Designing a minibinder against a Nitrospira HPt domain

A methionine lies in the middle of this site, on a helical surface of an HPt domain-containing protein from Nitrospira. Leucines and phenylalanines sit beside it, and charged side chains ring the patch. The structures and binding outcomes here all come from computation, with nothing measured.

Target: MSEYAAILDLPAALNRLDGDKELFLTLAGMFLERTVQDIVSIRAALDAHDLPRLAKEAHRLKGSAMEFCAAPMVEAAKQLEHSARSGVANDMSVLYGTMQQELDRLTTALEAIIHTGFPE

Starting binder, 92 residues: QQQQQQRRRRIFDRIINFAREQYEDYLRYRRRLEDDDDVDEELRRRIERMAQLLRELYRHVIRRYDPEFFEEYARNLRDIDPDFDERDFLNQ

Here is the predicted structure of the unmutated complex.
Amino acid sequence: MSEYAAILDLPAALNRLDGDKELFLTLAGMFLERTVQDIVSIRAALDAHDLPRLAKEAHRLKGSAMEFCAAPMVEAAKQLEHSARSGVANDMSVLYGTMQQELDRLTTALEAIIHTGFPE
Amino acid sequence: QQQQQQRRRRIFDRIINFAREQYEDYLRYRRRLEDDDDVDEELRRRIERMAQLLRELYRHVIRRYDPEFFEEYARNLRDIDPDFDERDFLNQ
């Protein structure tokens, strides 16, 4: 069992890329560079009560997390996206906090894989 | 055979999606750098890392795919930026 199993299904993520570890690492690096600004953009949309933008940004992050088979991150982004689309702002700060926590877990795992290599 | 070609196509389409999103972000950050008198050194480093990763991805396509695929890659980036020049980009 991978030590990352609570964060992402690494065997499934690699299988979706035909086992191409080099490609996985490049895509992971691109995700890591993008998420720094993704969080800023989502926070800005939340603060501005720009619900259409918030939903769009959460949807984009959800799609990226699906590429890594990161179910907890996908679910957190999905819940934020659905709340923004419903127009009900109750607990959106809580949903944002949950998404941020899951994103931190995912990015930490991807950083570890990039720097330490794939688990055996 | 036919199924293997379909799998390669699906992987390539996901590569394209990553490349387009990253290139859009890269252009946005580069415009911020050009418009701002007080240059943020962290922003400059991020722009450089994004460009390097896009080059790595493009070189990966060139190594693993037939010419029509890396021509399609370049066309997708030109859809976002008509001035995109793959030879200039790869040589940076």

The binder docks with two helices. Helix 1 lays Phe18 and Gln22 against the target's Met30, and helix 2 adds Leu53, Leu54 and Leu57. Each variant is built on the best design so far and compared with it.

1. The change is Q22W, where the helix 1 glutamine rests on the target's Met30. Here it lowers predicted binding. The tryptophan reaches the target's Met30, Glu33 and Arg34, but the binder's Phe18 loses touch with the target's Glu67 and Phe68. The big ring probably nudges its neighbors out of place, and it is dropped.

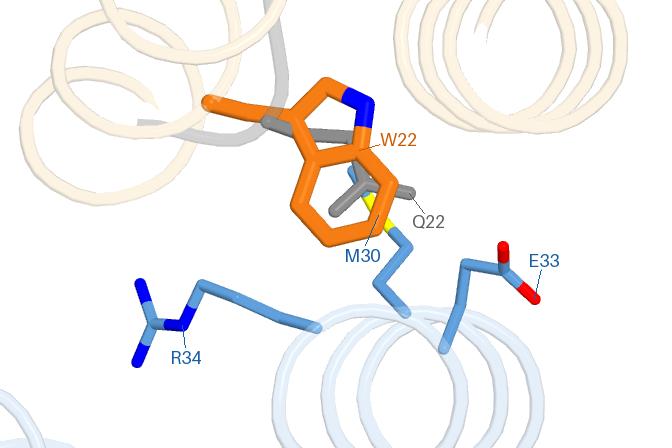
Q22W beside target Met30, Glu33 and Arg34, with the old side chain gray, the new one orange and target residues blue. Throughout, dashed lines are the polar contacts of just the one model drawn; the discussion ignores those that don't recur across predictions.

2. This variant combines I15L, L53Y and E56D. Ile15 touches the target's Leu23, Leu53 covers its Gly29, Met30 and Glu33, and Glu56 grazes its Thr26. Carrying these, the binder forms a predicted interaction that matches the best design so far. Leu15 adds the target's Leu27, and Tyr53 keeps the leucine's partners, so there seems to be room for a ring there. None is kept.

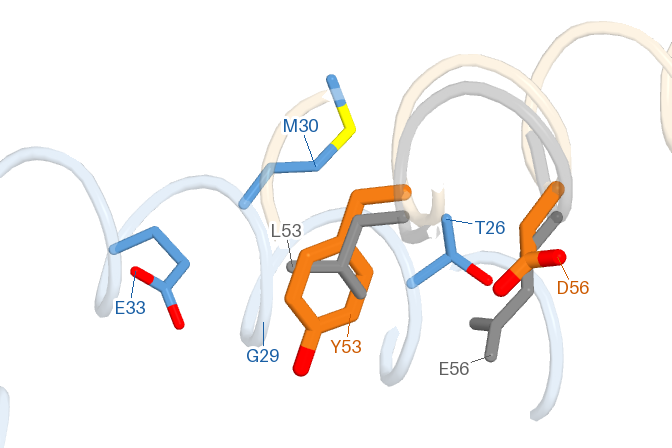
L53Y and E56D near target Thr26, Gly29, Met30 and Glu33.

3. Next come F18T, A19K and L53K. Phe18 nestles among the target's Leu27, Met30, Glu67 and Phe68, while Ala19 skims Met30 and Leu53 lies against it. Think of this set as a large downgrade to predicted binding. No reliable docking arrangement emerges. Removing a ring and putting charges beside a greasy patch could both hurt, but their effects cannot be separated. The set is discarded.

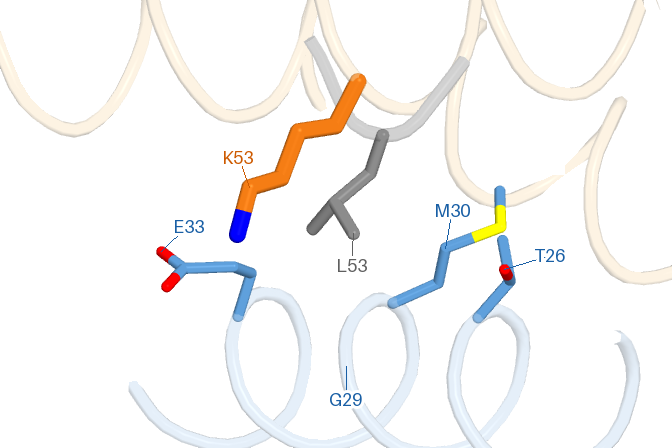
L53K, overlaid on the earlier design's pose, with target Thr26, Gly29, Met30 and Glu33.

4. Now take D13N, R14H and Q22D. Asp13 has no steady partner, Arg14 contacts the target's Arg16 and forms a salt bridge with its Glu67, and Gln22 touches its Met30. Given these, the binder is predicted to bind worse. His14 hydrogen bonds to Glu67 but loses Arg16, and Asp22 pairs with the target's Arg34. A carboxylate against methionine may be the cost, though it is not isolated. All are dropped.

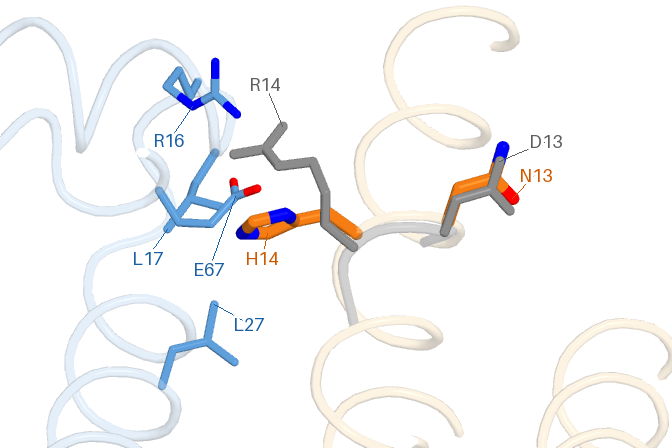
R14H and D13N with target Arg16, Leu17, Leu27 and Glu67.

5. A19K comes alone, replacing the helix 1 alanine that skims the target's Met30. Here it sharply lowers predicted binding. The lysine finds no steady partner, and the other contacts do not explain the drop. A long, charged side chain may fit poorly so near the hydrophobic center. This change could account for variant 3 by itself, and Ala19 stays.

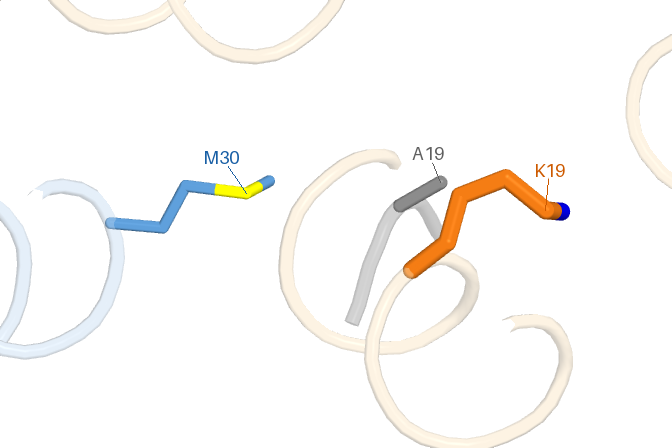
A19K near target Met30.

6. The change is D25L on helix 1. Asp25 leans on the target's Arg34 and pairs with its Arg60, but also sits close to its Asp38. Carrying D25L, the binder forms a stronger predicted interaction than the best design so far. Leucine lies against the target's Arg34 and Gln37, and the binder's Met50 now meets the target's Glu33. Relieving repulsion and covering the carbon stems of polar side chains apparently outweigh the lost salt bridge. D25L is carried forward.

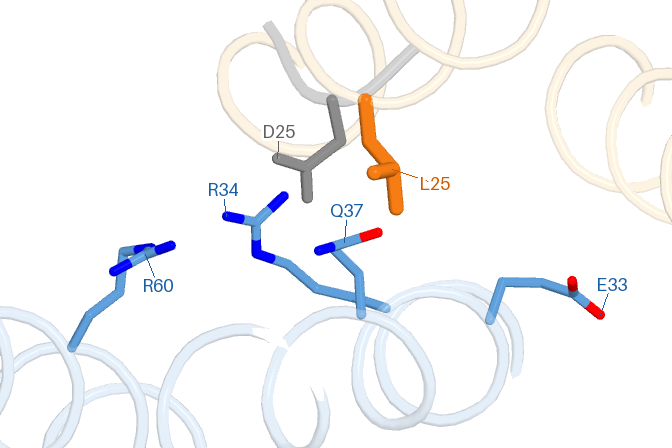
D25L among target Glu33, Arg34, Gln37 and Arg60.

7. R64K alters a helix 2 arginine that forms a salt bridge with Asp20 in a target loop. Think of it as neutral for predicted binding. Lysine makes the same bridge, so either positive side chain seems to serve. Arg64 is retained.

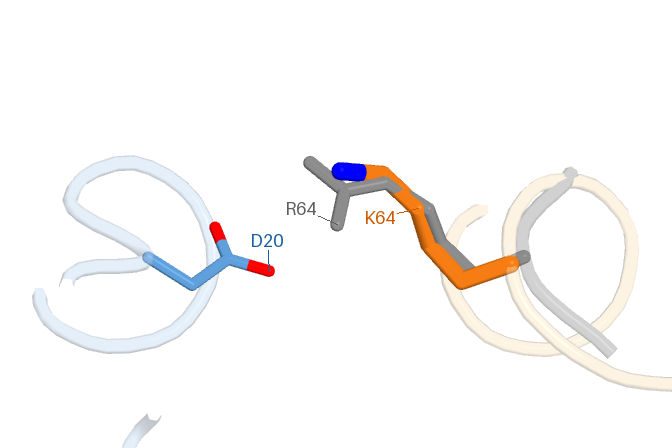
R64K beside target Asp20.

8. R32A trims a helix 1 arginine that only brushes the target's Gln37. Given this change, the binder is expected to bind no differently. Alanine makes no steady contact, which suggests the arginine contributes little. The change is not kept.

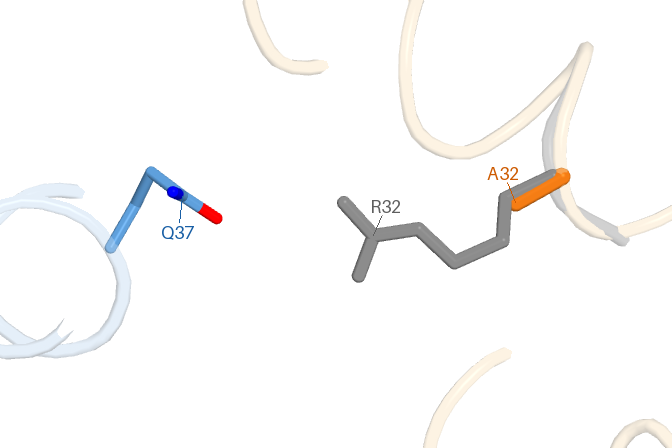
R32A near target Gln37.

9. N17R, Q22L and R28E all fall on helix 1. Asn17 has no steady partner, Gln22 touches the target's Met30, and Arg28 sits near the like charge of its Arg34. Here the trio raises predicted binding. Arg17 hydrogen bonds to the backbone of the target's Gly63, Leu22 gives Met30 a nonpolar partner, and Glu28 removes the repulsion without making a contact. Any of these could help, and all are carried forward.

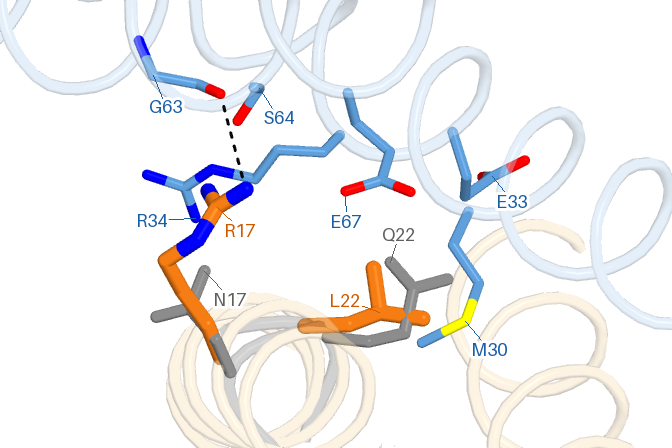
Q22L and N17R with target Met30, Glu33, Arg34, Gly63, Ser64 and Glu67.

10. On helix 2 come L54Q, E56M and L57N. Leu54 now only grazes the target's Met30, Glu56 grazes its Thr26, and Leu57 sits against both. Carrying these, the binder forms a far weaker predicted interaction than the best design so far, with no dependable docked structure. Swapping leucines for polar amides probably undermines the hydrophobic face, though no single change can be blamed. The set is discarded.

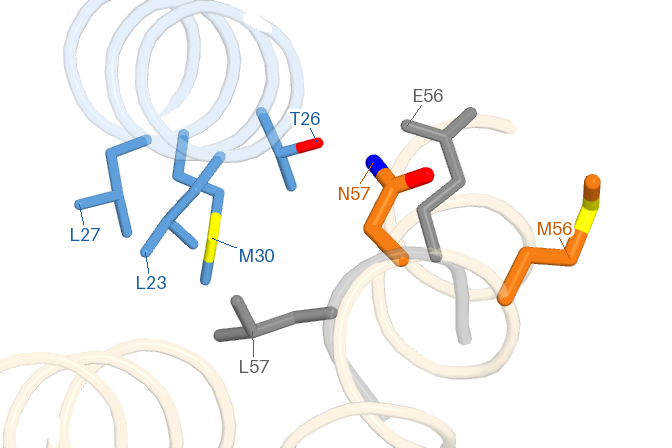
L57N and E56M, overlaid on the earlier design's pose, with target Leu23, Thr26, Leu27 and Met30.

11. R46H replaces a helix 2 arginine that holds the target's Glu33 by a salt bridge and a hydrogen bond to its backbone, and touches its Val36. Think of it as a neutral change for predicted binding. Histidine keeps just a hydrogen bond to Glu33, hinting that the charge pair is dispensable. It is not adopted.

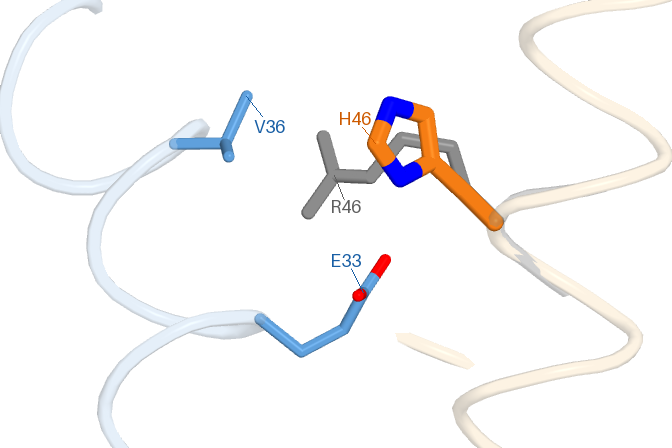
R46H with target Glu33 and Val36.

12. This variant has R17K, F18W and Y29L. Arg17 bonds to the target's Gly63 backbone, Phe18 sits among its Leu27, Met30, Glu67 and Phe68, and Tyr29 bonds to its Gln37. Given these, the binder is predicted to bind about as well. Trp18 adds the target's Phe31 and Ser64 and hydrogen bonds to Glu67, while Lys17 loses its partner and Leu29 nearly does. The larger ring seems to fit, but gains and losses may cancel. None is kept.

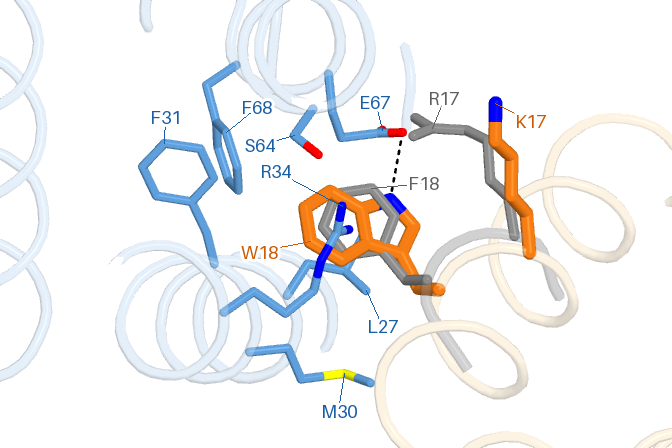
F18W and R17K with target Leu27, Met30, Phe31, Arg34, Ser64, Glu67 and Phe68.

13. L54W enlarges the helix 2 leucine that grazes the target's Met30. Here it lowers predicted binding. Tryptophan makes no steady target contact, and the binder's Glu21 loses its salt bridge to the target's Arg60. The bulk may disturb how the binder's own helices fit together. Leu54 stays.

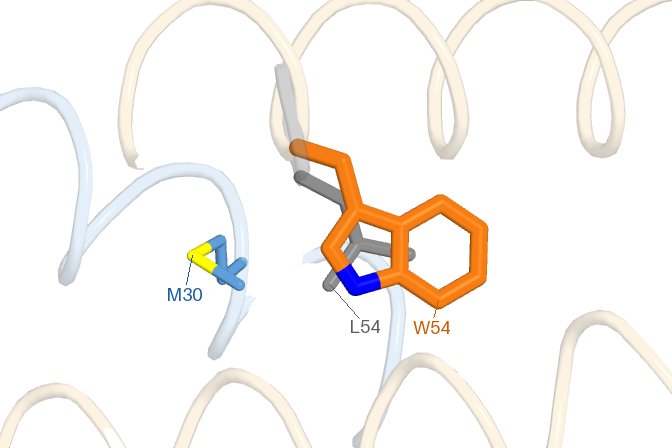
L54W near target Met30.

14. E21L removes the helix 1 glutamate that rests on and pairs with the target's Arg60. Carrying it, the binder forms a predicted interaction on par with the best design so far. Leu21 still touches Arg60, and its backbone bonds to the target's Arg34. The binder's Arg17 gains hydrogen bonds to the target's Arg60 backbone and Ser64, perhaps offsetting the lost bridge. Glu21 is retained.

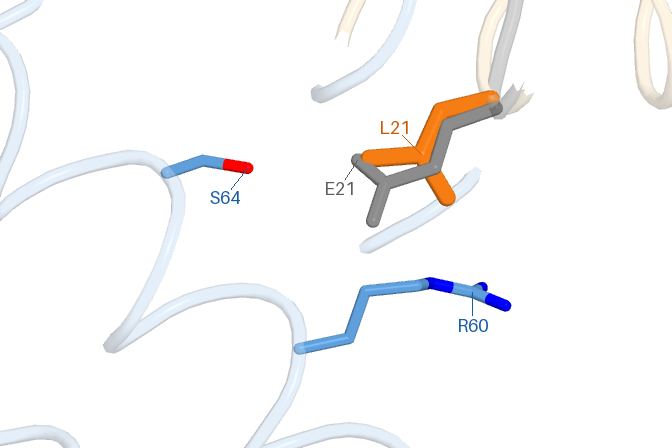
E21L with target Arg60 and Ser64.

15. Next are R17N, A19K and L54F. Arg17 bonds to the target's Gly63 backbone, while Ala19 and Leu54 lightly touch its Met30. Think of these as a large downgrade to predicted binding. Asn17 loses the bond, Lys19 still only skims Met30, and Phe54 settles against it. Given variant 5, the lysine is the likeliest cause, so this says little about the other changes. All are dropped.

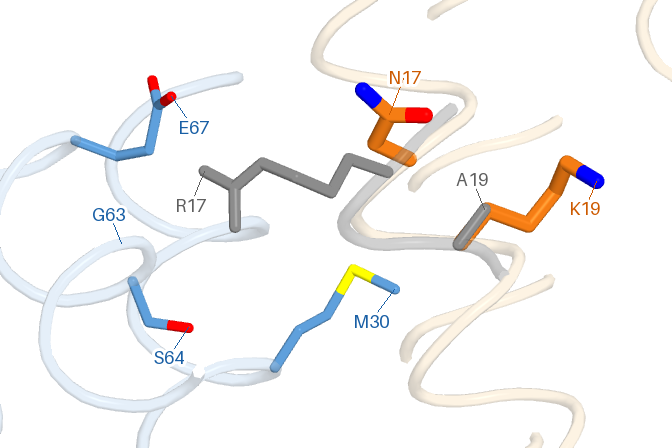
R17N and A19K with target Met30, Gly63, Ser64 and Glu67.

16. R46A cuts back the arginine that contacts the target's Glu33 and Val36. Given this change, the binder is expected to bind no differently. Alanine hardly reaches Glu33. Together with the histidine result, this suggests the edge salt bridge adds little, perhaps because water competes for both charges. Arg46 remains.

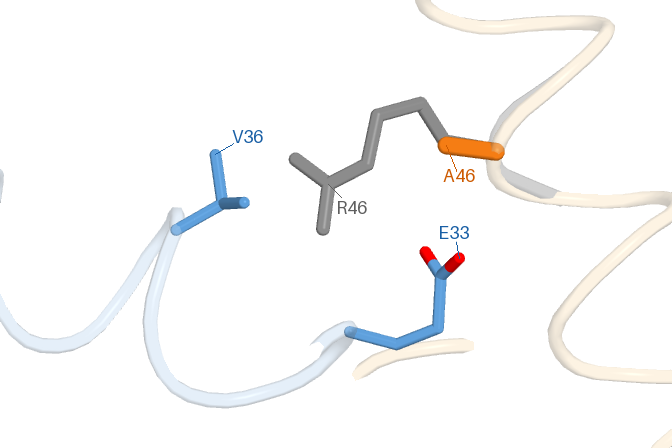
R46A with target Glu33 and Val36.

17. This variant combines R14I, D35R and E56R. Arg14 pairs with the target's Glu67 and touches its like-charged Arg16, Asp35 has no partner, and Glu56 grazes the target's Thr26. Here the set keeps predicted binding steady. Ile14 lies against Glu67, Arg56 hydrogen bonds to Thr26, and Arg35 stays free. The binder's Arg17 takes over the bridge to Glu67, which may cushion the loss. None is kept.

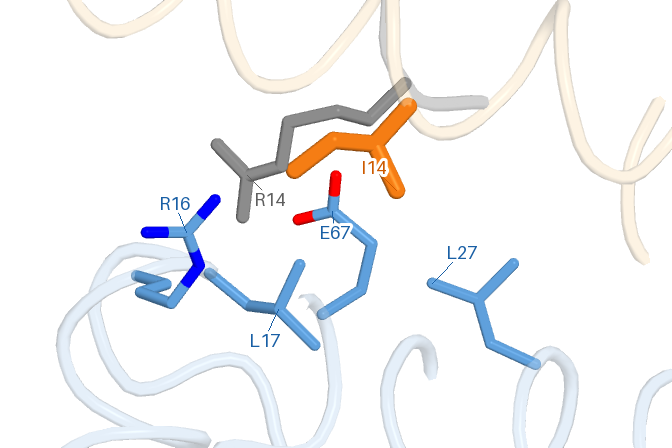
R14I with target Arg16, Leu17, Leu27 and Glu67.

18. R49Q, M50K and E56S are all on helix 2. Arg49 and Met50 rest on the target's Glu33, and Glu56 grazes its Thr26. Carrying these, the binder forms a much weaker predicted interaction than the best design so far. Gln49 and Ser56 keep similar contacts, and Lys50 pairs with Glu33. The binder's Arg46 loses its bonds to Glu33, and its His60 loses the bond to the target's Asp20. Since Arg46 appears dispensable, losing methionine's nonpolar packing may matter more, though that is not isolated. The set is discarded.

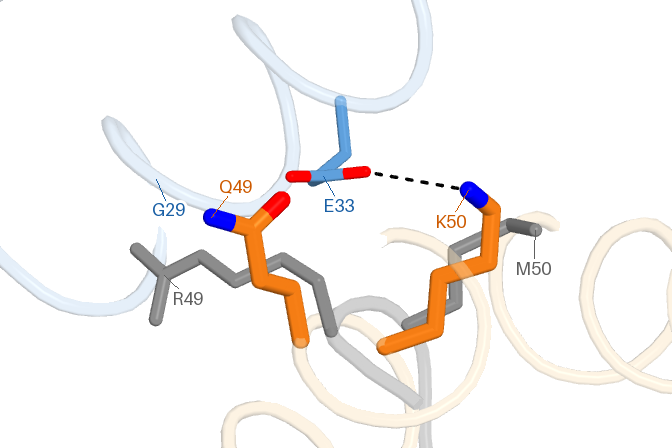
R49Q and M50K with target Gly29 and Glu33.

19. L22Q restores the starting glutamine where leucine sits on the target's Met30. Think of it as a large downgrade to predicted binding. Gln22 hydrogen bonds to the Met30 backbone and the target's Arg34, but the binder's Phe18 loses the target's Glu67 and Phe68, as it did with Q22W. This isolates leucine's contribution, and suggests a compact nonpolar fit is worth more here than added hydrogen bonds. Leu22 stays.

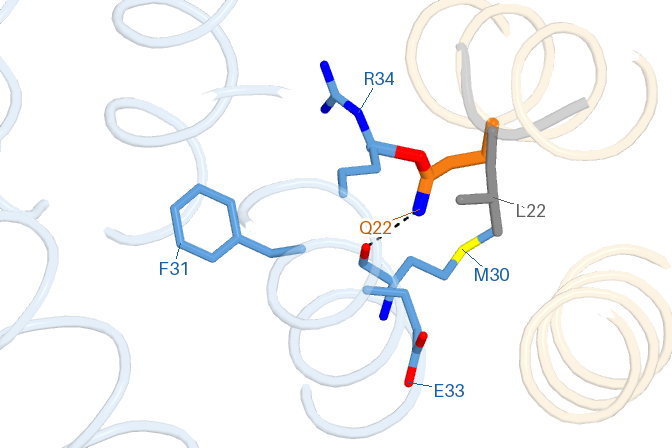
L22Q with target Met30, Phe31, Glu33 and Arg34.

The best design overall is variant 9, which carries N17R, Q22L, D25L and R28E. It has a confidently modeled interface and is predicted to bind better than the start.

Final binder: QQQQQQRRRRIFDRIIRFARELYELYLEYRRRLEDDDDVDEELRRRIERMAQLLRELYRHVIRRYDPEFFEEYARNLRDIDPDFDERDFLNQ

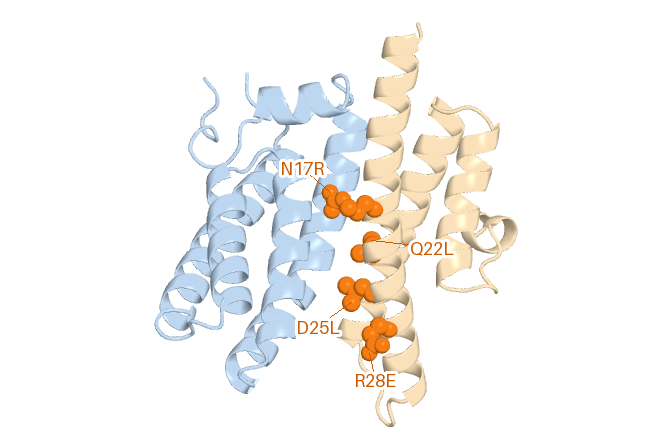
The final complex, with the target pale blue, the binder pale orange and side chains that differ from the start as orange spheres.

The predictions favor a snug hydrophobic cover over the target's Met30 and its neighbors. The clearest preferences are binder Leu22 on Met30, Leu25 against the target's Arg34 and Gln37, and the small Ala19. An aromatic at binder position 18, leucine or tyrosine at 53, Leu57 and Met50 complete the face, though their support comes from contacts and combined changes.

The rim looks more forgiving. Binder positions 21, 32 and 46 each accept a replacement, and lysine serves as well as arginine at 64, opposite the target's Asp20. The predictions argue against lysine at binder position 19, tryptophan at 22 or 54, glutamine at 22, and aspartate at 25 near the target's Asp38. More broadly, they disfavor trading nonpolar packing near Met30 for extra polar contacts.